# Antibody variants against an Enterococcus glutaredoxin domain-containing protein

The antibody covers a helical face of its target, a glutaredoxin domain-containing protein from Enterococcus, together with the neighboring loops. It is a mixed surface, with lysines set among aliphatic, aromatic and small polar side chains.

Target sequence: MITLYCKTNCIQCKKTKLFLDAHRIPYIEKNIEEKEEFREEVKLYGFQSVPVLIPNASTGLNPWFGFHADELRKLKQK

Starting Fv: VH: QITLKESGPTLVKPTQTLTLTCTFSGFSLSTPVVEVSWIRQPPGKALEWLASIWSDDEKFYNPSLKSRLTVTKDTSKNQVVLTMTNMDPVDTATYYCARSEYSGFDYWGQGTLVTVSS VL: DIQMTQSPSSLSTSVGDRVTITCRASQDVYNNLAWYQQKPGKAPKLLIYDATSLESGVASRFSGSGSGTDFTFTISSLQPEDVATYFCQQTDEYPLTFGQGTKLEIK

In silico complex, binder last:
């Protein structure tokens, strides 16, 4: 299961969600403004802000920060 | 090949409602990451963002104007419509529609000057 | 709301000179910053997106640098056609906000 960390009014978060939804890629959304623990999880992955995407473990891909269409396309493969 | 054009009244009286239509070609709002926005510029002043609309019909408004603004779309006509209520002379500005696909507004309409005067 | 503070407000310089304009965000916007050129009576034209990326069809004398809160726009050698107002815009979050602009003139 893909996890997407986001915040309210975030433009890159909106673009990432729209890409995932349009390609029917399921994900769990964690809004860092709703729980401090979500913000702490983002920091533990080595990032300071959102969007942060945690790929399925089966993909072998590393987490990333920002909207990256090239990385997102890899989630659709296999 | 991508174009946007603003249309609507150029003169509006105080208290009236302004309706502006953005008609575009060369792209569609059914494209997921595309945003169409309304932005205005009073003569000699800075740009001010008004509203944005996305392919999933999600809308964002400038919070200082939120009670006065409505943005809608008609994807089949390639149109986005802005409605702004209770116009005042301070709302005199050139009104632009613009699109963004990746980052920043890469295509703009030519703008339409709307004068609010008795 | 993210405030964009731009300096200088106006600049007069000579053809061939290097021009530098700065933009400061009131909070971290990462690389989410655009630069525009606007000539009188015209719509803005996007020059730089994502702080440093040159928009297609834009002359290579234009460049952007910086990240976080402090950004710089540079014209390496000013040309007569570069007389315009330049402004930044943060693209990180709503509400979208613009700098007030820098009016560039030639002596």
């Amino acid at each position: 299961m893909i996890t997407l960390y986001c915040k309210t009014n975030c433009i890159q978060c909106k673009k990432t969600k729209l890409f995932l939804d349009a390609h029917r890629i399921p994900y769990i959304e964690k809004n860092i403004e709703e729980k401090e623990e979500f913000r702490e999880e983002v920091k533990l992955y080595g990032f300071q802000s959102v969007p942060v995407l945690i790929p399925n473990a089966s993909t072998g891909l590393n987490p990333w920060f920002g909207f990256h269409a090239d990385e997102l396309r890899k989630l659709k493969q296999k | 090949q991508i174009t946007l054009k603003e249309s609507g009244p150029t003169l509006v009286k105080p208290t009236q409602t302004l309706t502006l239509t953005c008609t575009f070609s060369g792209f569609s709002l059914s494209t997921p990451v595309v945003e169409v926005s309304w932005i205005r510029q009073p003569p000699g002043k800075a740009l001010e963002w008004l509203a944005s609309i996305w392919s999933d019909d999600e809308k964002f408004y400038n919070p200082s104007l939120k009670s006065r603004l409505t943005v809608t779309k008609d994807t089949s006509k390639n149109q986005v419509v802005l409605t702004m209520t209770n116009m005042d002379p301070v709302d005199t500005a050139t009104y632009y529609c613009a699109r963004s696909e990746y980052s920043g507004f890469d295509y703009w309409g030519q703008g339409t000057l709307v004068t609010v005067s008795s | 709301d993210i405030q964009m503070t731009q300096s200088p407000s106006s600049l007069s310089t000579s053809v061939g000179d290097r021009v530098t304009i700065t933009c400061r965000a009131s909070q971290d916007v990462y690389n989410n910053l655009a630069w525009y050129q606007q000539k009188p009576g015209k719509a803005p034209k996007l020059l730089i997106y994502d702080a440093t990326s040159l928009e297609s069809g834009v002359a290579s004398r234009f460049s952007g640098s910086g990240s976080g809160t402090d950004f710089t726009f540079t014209i390496s050698s000013l040309q007569p056609e570069d007389v315009a107002t330049y402004f930044c815009q943060q693209t990180d979050e709503y509400p979208l906000t613009f700098g007030q602009g820098t009016k560039l003139e030639i002596k």

All structures and binding effects described here come from computation rather than experiment. Binder residues are marked HC or LC for the heavy or light chain, and unmarked residues are the target's. Numbering is sequential along each chain.

At the start, the HC loops lie over target Lys14, Lys15 and Leu18 and reach Ala22 and Phe67. The third LC loop runs along Lys7, Asn9 and Ile11, while the first meets Gln12, Ser49 and Phe65. Each trial is compared with the baseline, the best design so far.

## 1. HC Val33Trp and HC Asp56Tyr

HC Val33, in CDR-H1, rests against Lys15 and Phe67. HC Asp56, in CDR-H2, forms a salt bridge with Lys14 and touches Leu18. With tryptophan and tyrosine in their respective places, predicted affinity is about level, and the baseline stands.

The tryptophan extends to Phe19 and His23, and Lys15 gains polar partners in HC Glu35 and HC Ser100. The tyrosine finds no lasting contact, so that salt bridge goes. Gains and losses may cancel, but the two replacements cannot be separated here.

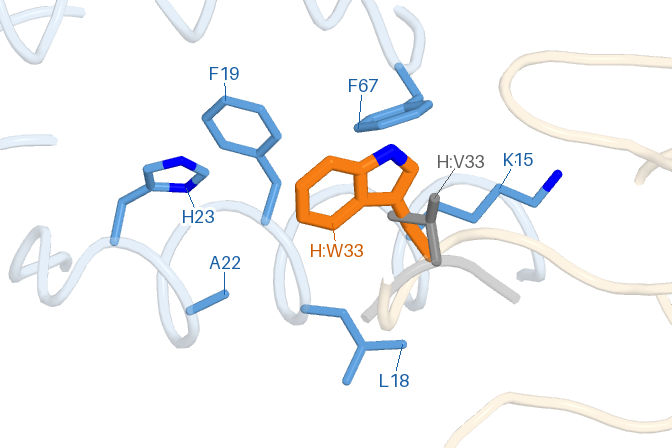
HC Val33Trp, with the old side chain gray, the new one orange, and target residues including Lys15, Phe19, His23 and Phe67 blue. In every panel, a dashed line is a polar contact in that particular model; the text counts only contacts that most of the models share.

## 2. HC Asp56Glu

This replacement adds a methylene to the acid that meets Lys14 and Leu18. The modelled binder grips the target about as well as before, and aspartate stays.

Glutamate keeps both contacts. Elsewhere, HC Phe60 and HC Tyr102 gain packing, while CDR-L3 loses a salt bridge to Lys7 and a backbone hydrogen bond to Asn9. This interface seems to accommodate the longer acid by trading contacts.

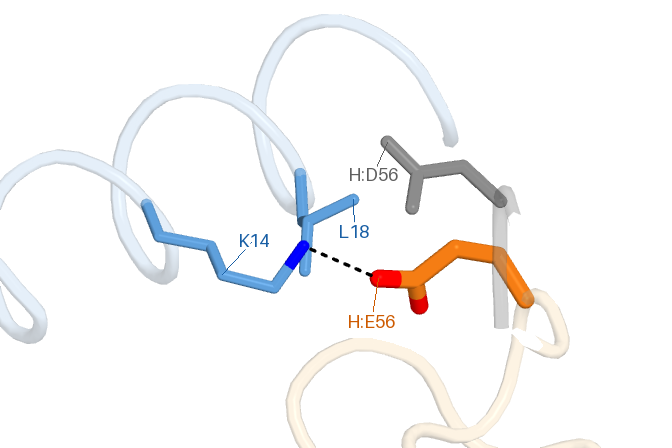
HC Asp56Glu beside target Lys14 and Leu18.

## 3. LC Tyr30Leu

LC Tyr30, in CDR-L1, hydrogen-bonds to Ser49 and lies against both it and Phe65. The computed effect of leucine here is neutral, so it is not kept.

Leucine retains only the Phe65 contact, which suggests that the bond to Ser49 contributes little.

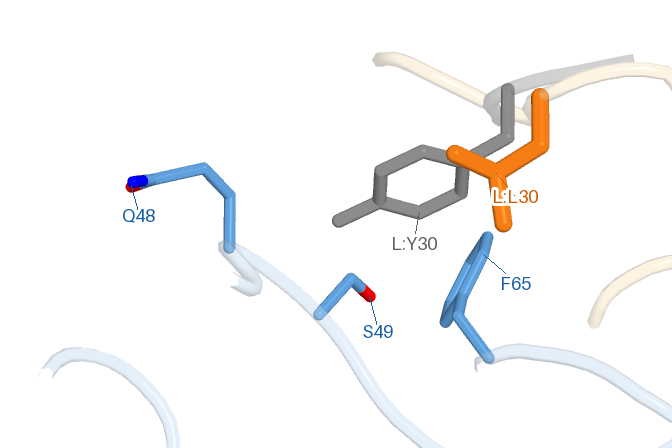
LC Tyr30Leu with target Gln48, Ser49 and Phe65.

## 4. HC Glu58Asp

HC Glu58 is the other CDR-H2 acid that touches Lys14 and pairs with its charge. Shortening it to aspartate leaves predicted affinity essentially flat and the baseline unchanged.

Both the salt bridge and the packing survive, probably because the flexible lysine can meet either acid.

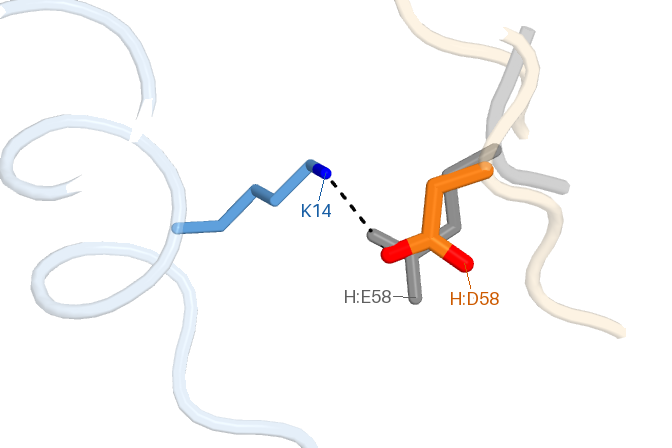
HC Glu58Asp next to target Lys14.

## 5. LC Leu96Val

LC Leu96, in CDR-L3, makes a hydrophobic contact with Ile11. With valine there, the binder is predicted to hold the target better, and this becomes the baseline.

Valine only grazes Ile11, and LC Asn32 loses its hydrogen bond to Gln12, so the contacts do not explain the gain. A smaller side chain may let the loop settle more comfortably, but that is conjecture.

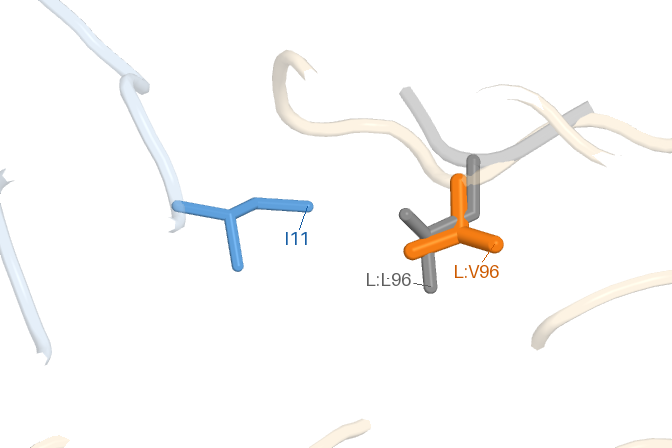
LC Leu96Val near target Ile11.

## 6. LC Val29Ile

LC Val29, in CDR-L1, has no persistent contact with the target. Isoleucine is neutral for modelled binding and is not carried forward.

It too stays clear of the target. New packing appears elsewhere, HC Pro32 with Leu18 and LC Glu93 with Lys7, apparently to little effect.

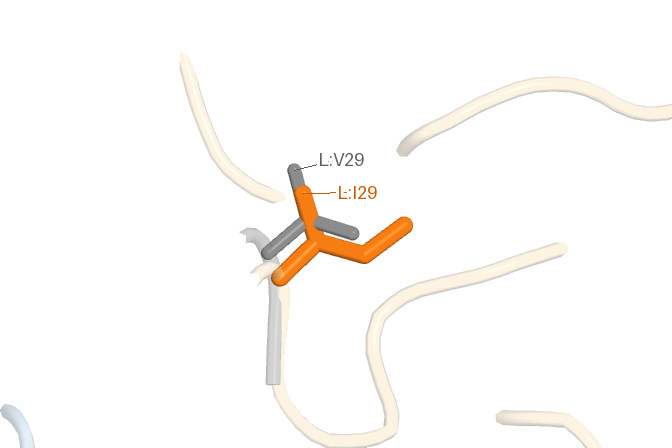
LC Val29Ile, with no target residue near enough to show.

## 7. HC Asp56Glu

HC Asp56, still paired with Lys14 and touching Leu18, again becomes glutamate, now on the baseline carrying LC Val96. Predicted affinity falls steeply, and aspartate is retained.

Glutamate keeps both contacts and HC Tyr102 gains one with Ala69, so nothing in the contacts accounts for the drop. The same replacement is neutral in trial 2, a warning that tolerance on one background need not transfer to another.

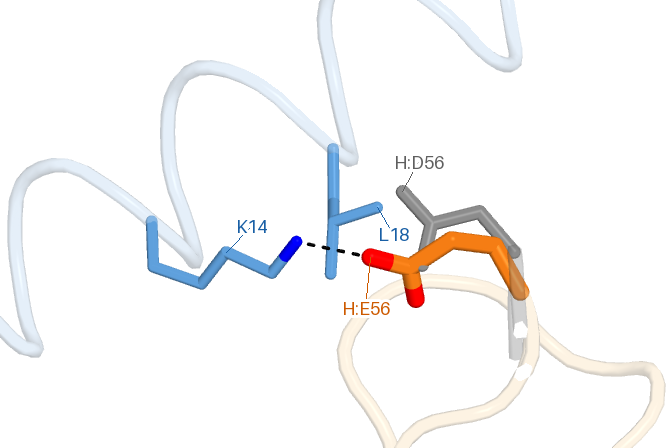
HC Asp56Glu with target Lys14 and Leu18.

## 8. HC Trp54Gln

HC Trp54, in CDR-H2, lies across Lys14, Lys15 and Leu18. With glutamine instead, the expected grip is much the same, and the baseline keeps tryptophan.

Glutamine gives up Lys15 but still touches Leu18 and Lys14, adding a hydrogen bond to the latter. That bond may compensate for the lost aromatic surface.

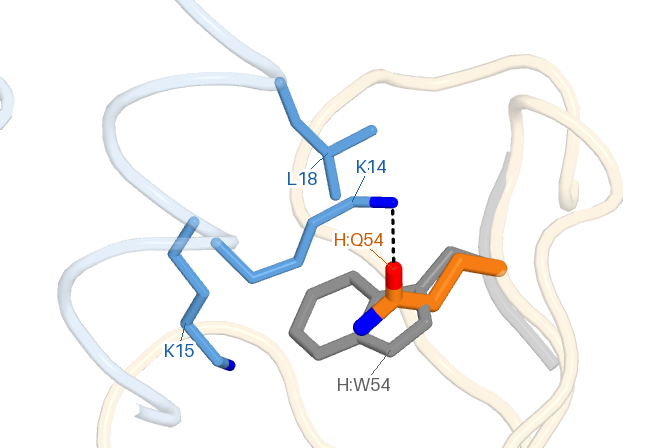
HC Trp54Gln among target Lys14, Lys15 and Leu18.

## 9. HC Pro32Val

HC Pro32, in CDR-H1, sits against Ala22 in this baseline. Replacing it with valine is favorable for predicted binding, and the change joins LC Val96.

Valine makes no consistent target contact in this model, and HC Val33 loses its contact with Phe67. The gain has no evident source at the interface, though removing proline's constraint on the backbone may help the loop.

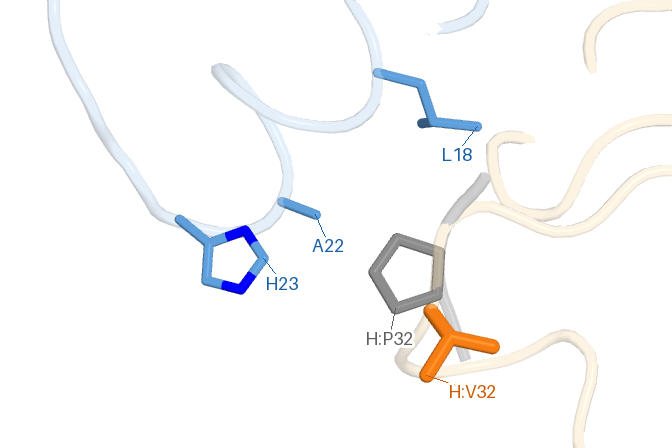
HC Pro32Val near target Leu18, Ala22 and His23.

## 10. LC Tyr30Ser and LC Glu93Ile

LC Tyr30 still meets Ser49 and Phe65, while LC Glu93, in CDR-L3, now only brushes Lys7, Asn9 and Ile11. They become serine and isoleucine. Computed affinity rises, and both enter the baseline.

Serine scarcely reaches the tyrosine's former partners. Isoleucine settles against Asn9, and LC Asp92 regains a salt bridge with Lys7, although HC Val33 loses contact with Leu18. Exchanging a poorly engaged charge for packing could help, but neither replacement is tested alone.

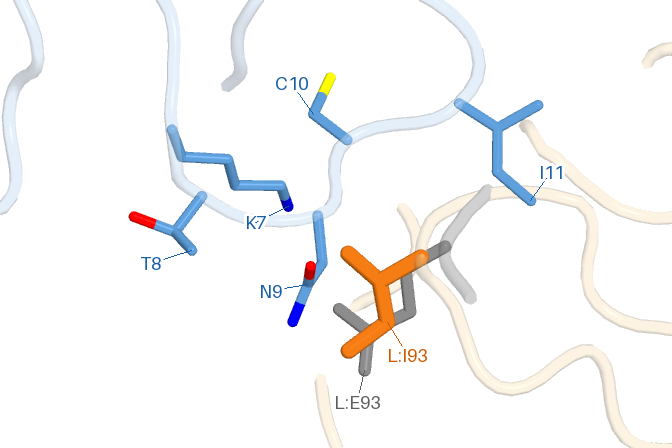
LC Glu93Ile along the target stretch from Lys7 to Ile11.

## 11. HC Ser100His

HC Ser100, in CDR-H3, makes only glancing contact with Lys15. With histidine, the modelled binder holds on about equally well, so serine stays.

Histidine lies against Lys15 and hydrogen-bonds to it. The cost of removing water from these polar groups may offset the new bond.

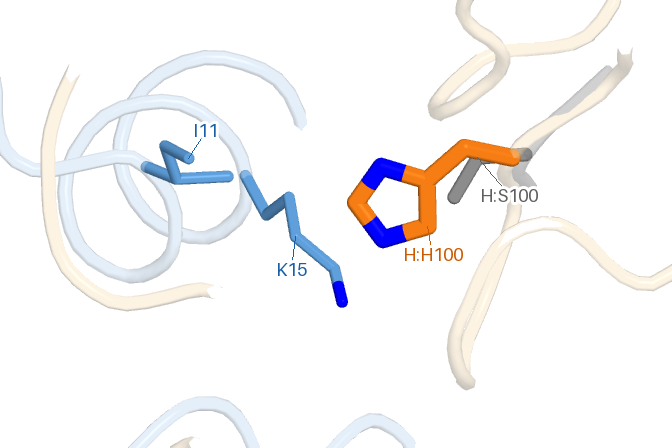
HC Ser100His with target Ile11 and Lys15.

## 12. LC Ile93Tyr

LC Ile93, resting on Asn9, is replaced by tyrosine. The predicted effect on binding is unfavorable, and isoleucine remains.

The ring touches Lys7 as well as Asn9, and LC Ser30 reaches Phe65, but HC Tyr102 parts from Ala69. The extra bulk may shift the Fv, improving local contact at the expense of the overall fit.

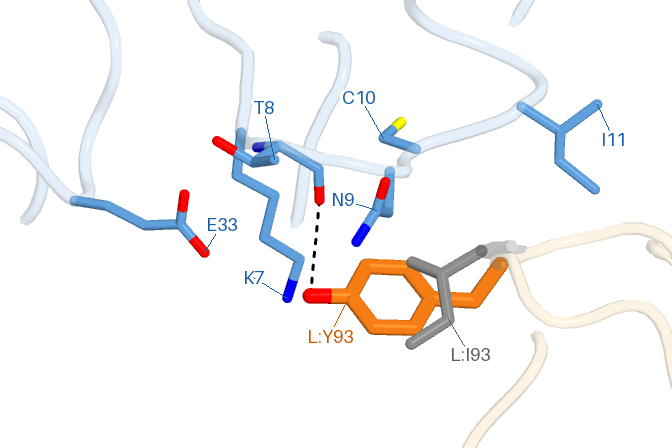
LC Ile93Tyr with target Lys7 through Ile11, and Glu33.

## 13. LC Tyr94Trp

LC Tyr94, in CDR-L3, shares a main-chain hydrogen bond with Asn9 and lies against Asn9 and Ile11. With tryptophan, predicted affinity hardly moves, and the baseline holds.

Tryptophan preserves these contacts, adds another hydrogen bond to Asn9 and spreads onto Cys10 and Lys14. The backbone pairing and packing common to both aromatics may already supply most of what this position offers.

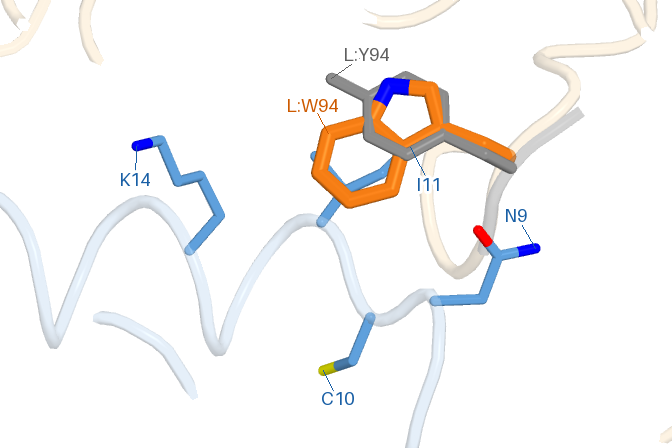
LC Tyr94Trp beside target Asn9, Cys10, Ile11 and Lys14.

## 14. HC Asp56Thr and HC Glu58Asp

Both acids paired with Lys14 change: HC Asp56, which also touches Leu18, becomes threonine, and HC Glu58 becomes aspartate. The binder is predicted to grip far more weakly, and neither is kept.

Threonine retains Leu18 but cannot form the salt bridge, while HC Asp58 keeps its own. LC Asn32 also loses contact with Gln12. Since HC Glu58Asp alone is neutral in trial 4, threonine is the likelier cause, though that comparison uses an earlier baseline.

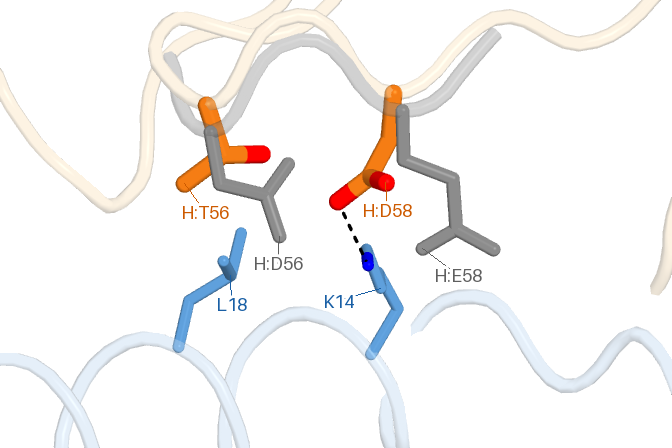
HC Glu58Asp and HC Asp56Thr with target Lys14 and Leu18.

## 15. HC Asp56Thr and LC Thr91Val

Threonine replaces HC Asp56 at Lys14 and Leu18, and valine replaces LC Thr91, a CDR-L3 residue with a backbone hydrogen bond to Gln12. The computed effect on binding is strongly unfavorable, and the baseline stays.

Valine preserves the backbone bond. HC Thr56 again lacks the salt bridge, and LC Tyr94 loses its packing with Asn9. Two large losses sharing HC Asp56Thr point toward that replacement without isolating it. Charge cannot be the whole explanation: glutamate keeps the bridge yet fares badly in trial 7, and the paired replacements of trial 1 lose it at no net cost.

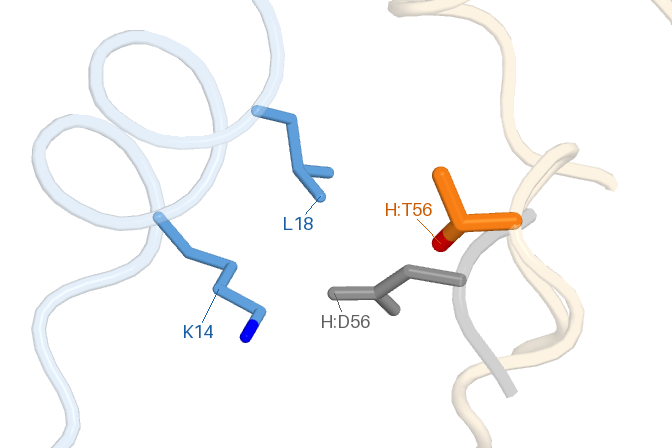
HC Asp56Thr beside target Lys14 and Leu18.

## The resulting design

The best design carries HC Pro32Val, LC Tyr30Ser, LC Glu93Ile and LC Leu96Val. Its predicted binding is far better than that of the starting Fv, and its interface is modelled with confidence. In this model HC Val32 does touch Ala22 and His23.

Final Fv: VH: QITLKESGPTLVKPTQTLTLTCTFSGFSLSTVVVEVSWIRQPPGKALEWLASIWSDDEKFYNPSLKSRLTVTKDTSKNQVVLTMTNMDPVDTATYYCARSEYSGFDYWGQGTLVTVSS VL: DIQMTQSPSSLSTSVGDRVTITCRASQDVSNNLAWYQQKPGKAPKLLIYDATSLESGVASRFSGSGSGTDFTFTISSLQPEDVATYFCQQTDIYPVTFGQGTKLEIK

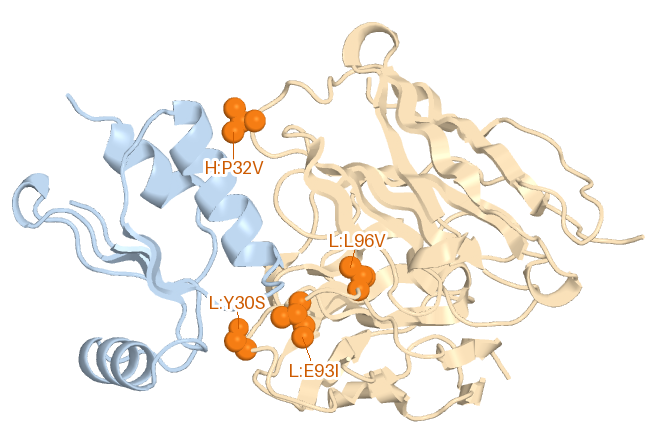
The whole final complex, with the target pale blue, the binder pale orange and side chains that differ from the start as orange spheres.

## What this target wants from a binder

The predictions favor acids facing Lys14, above all aspartate at HC 56, while HC 58 accepts either acid on the starting background. Around them, HC Val33, Trp54 and Tyr102 cover Lys15 and the nonpolar surface of Leu18, Phe19, Phe67 and Ala69, although glutamine serves about as well at HC 54. Alongside, LC 91, 92 and 94 make backbone hydrogen bonds to Gln12, Ile11 and Asn9. LC Asp92 also pairs with Lys7, and either tyrosine or tryptophan suits LC 94.

Modest side chains are favored around these contacts: valine at HC 32 and LC 96, and isoleucine at LC 93 together with serine at LC 30. The predictions argue against threonine or glutamate at HC 56 once LC Val96 is present, and against tyrosine at LC 93. They give no support to adding a bulky ring simply to touch more of the target.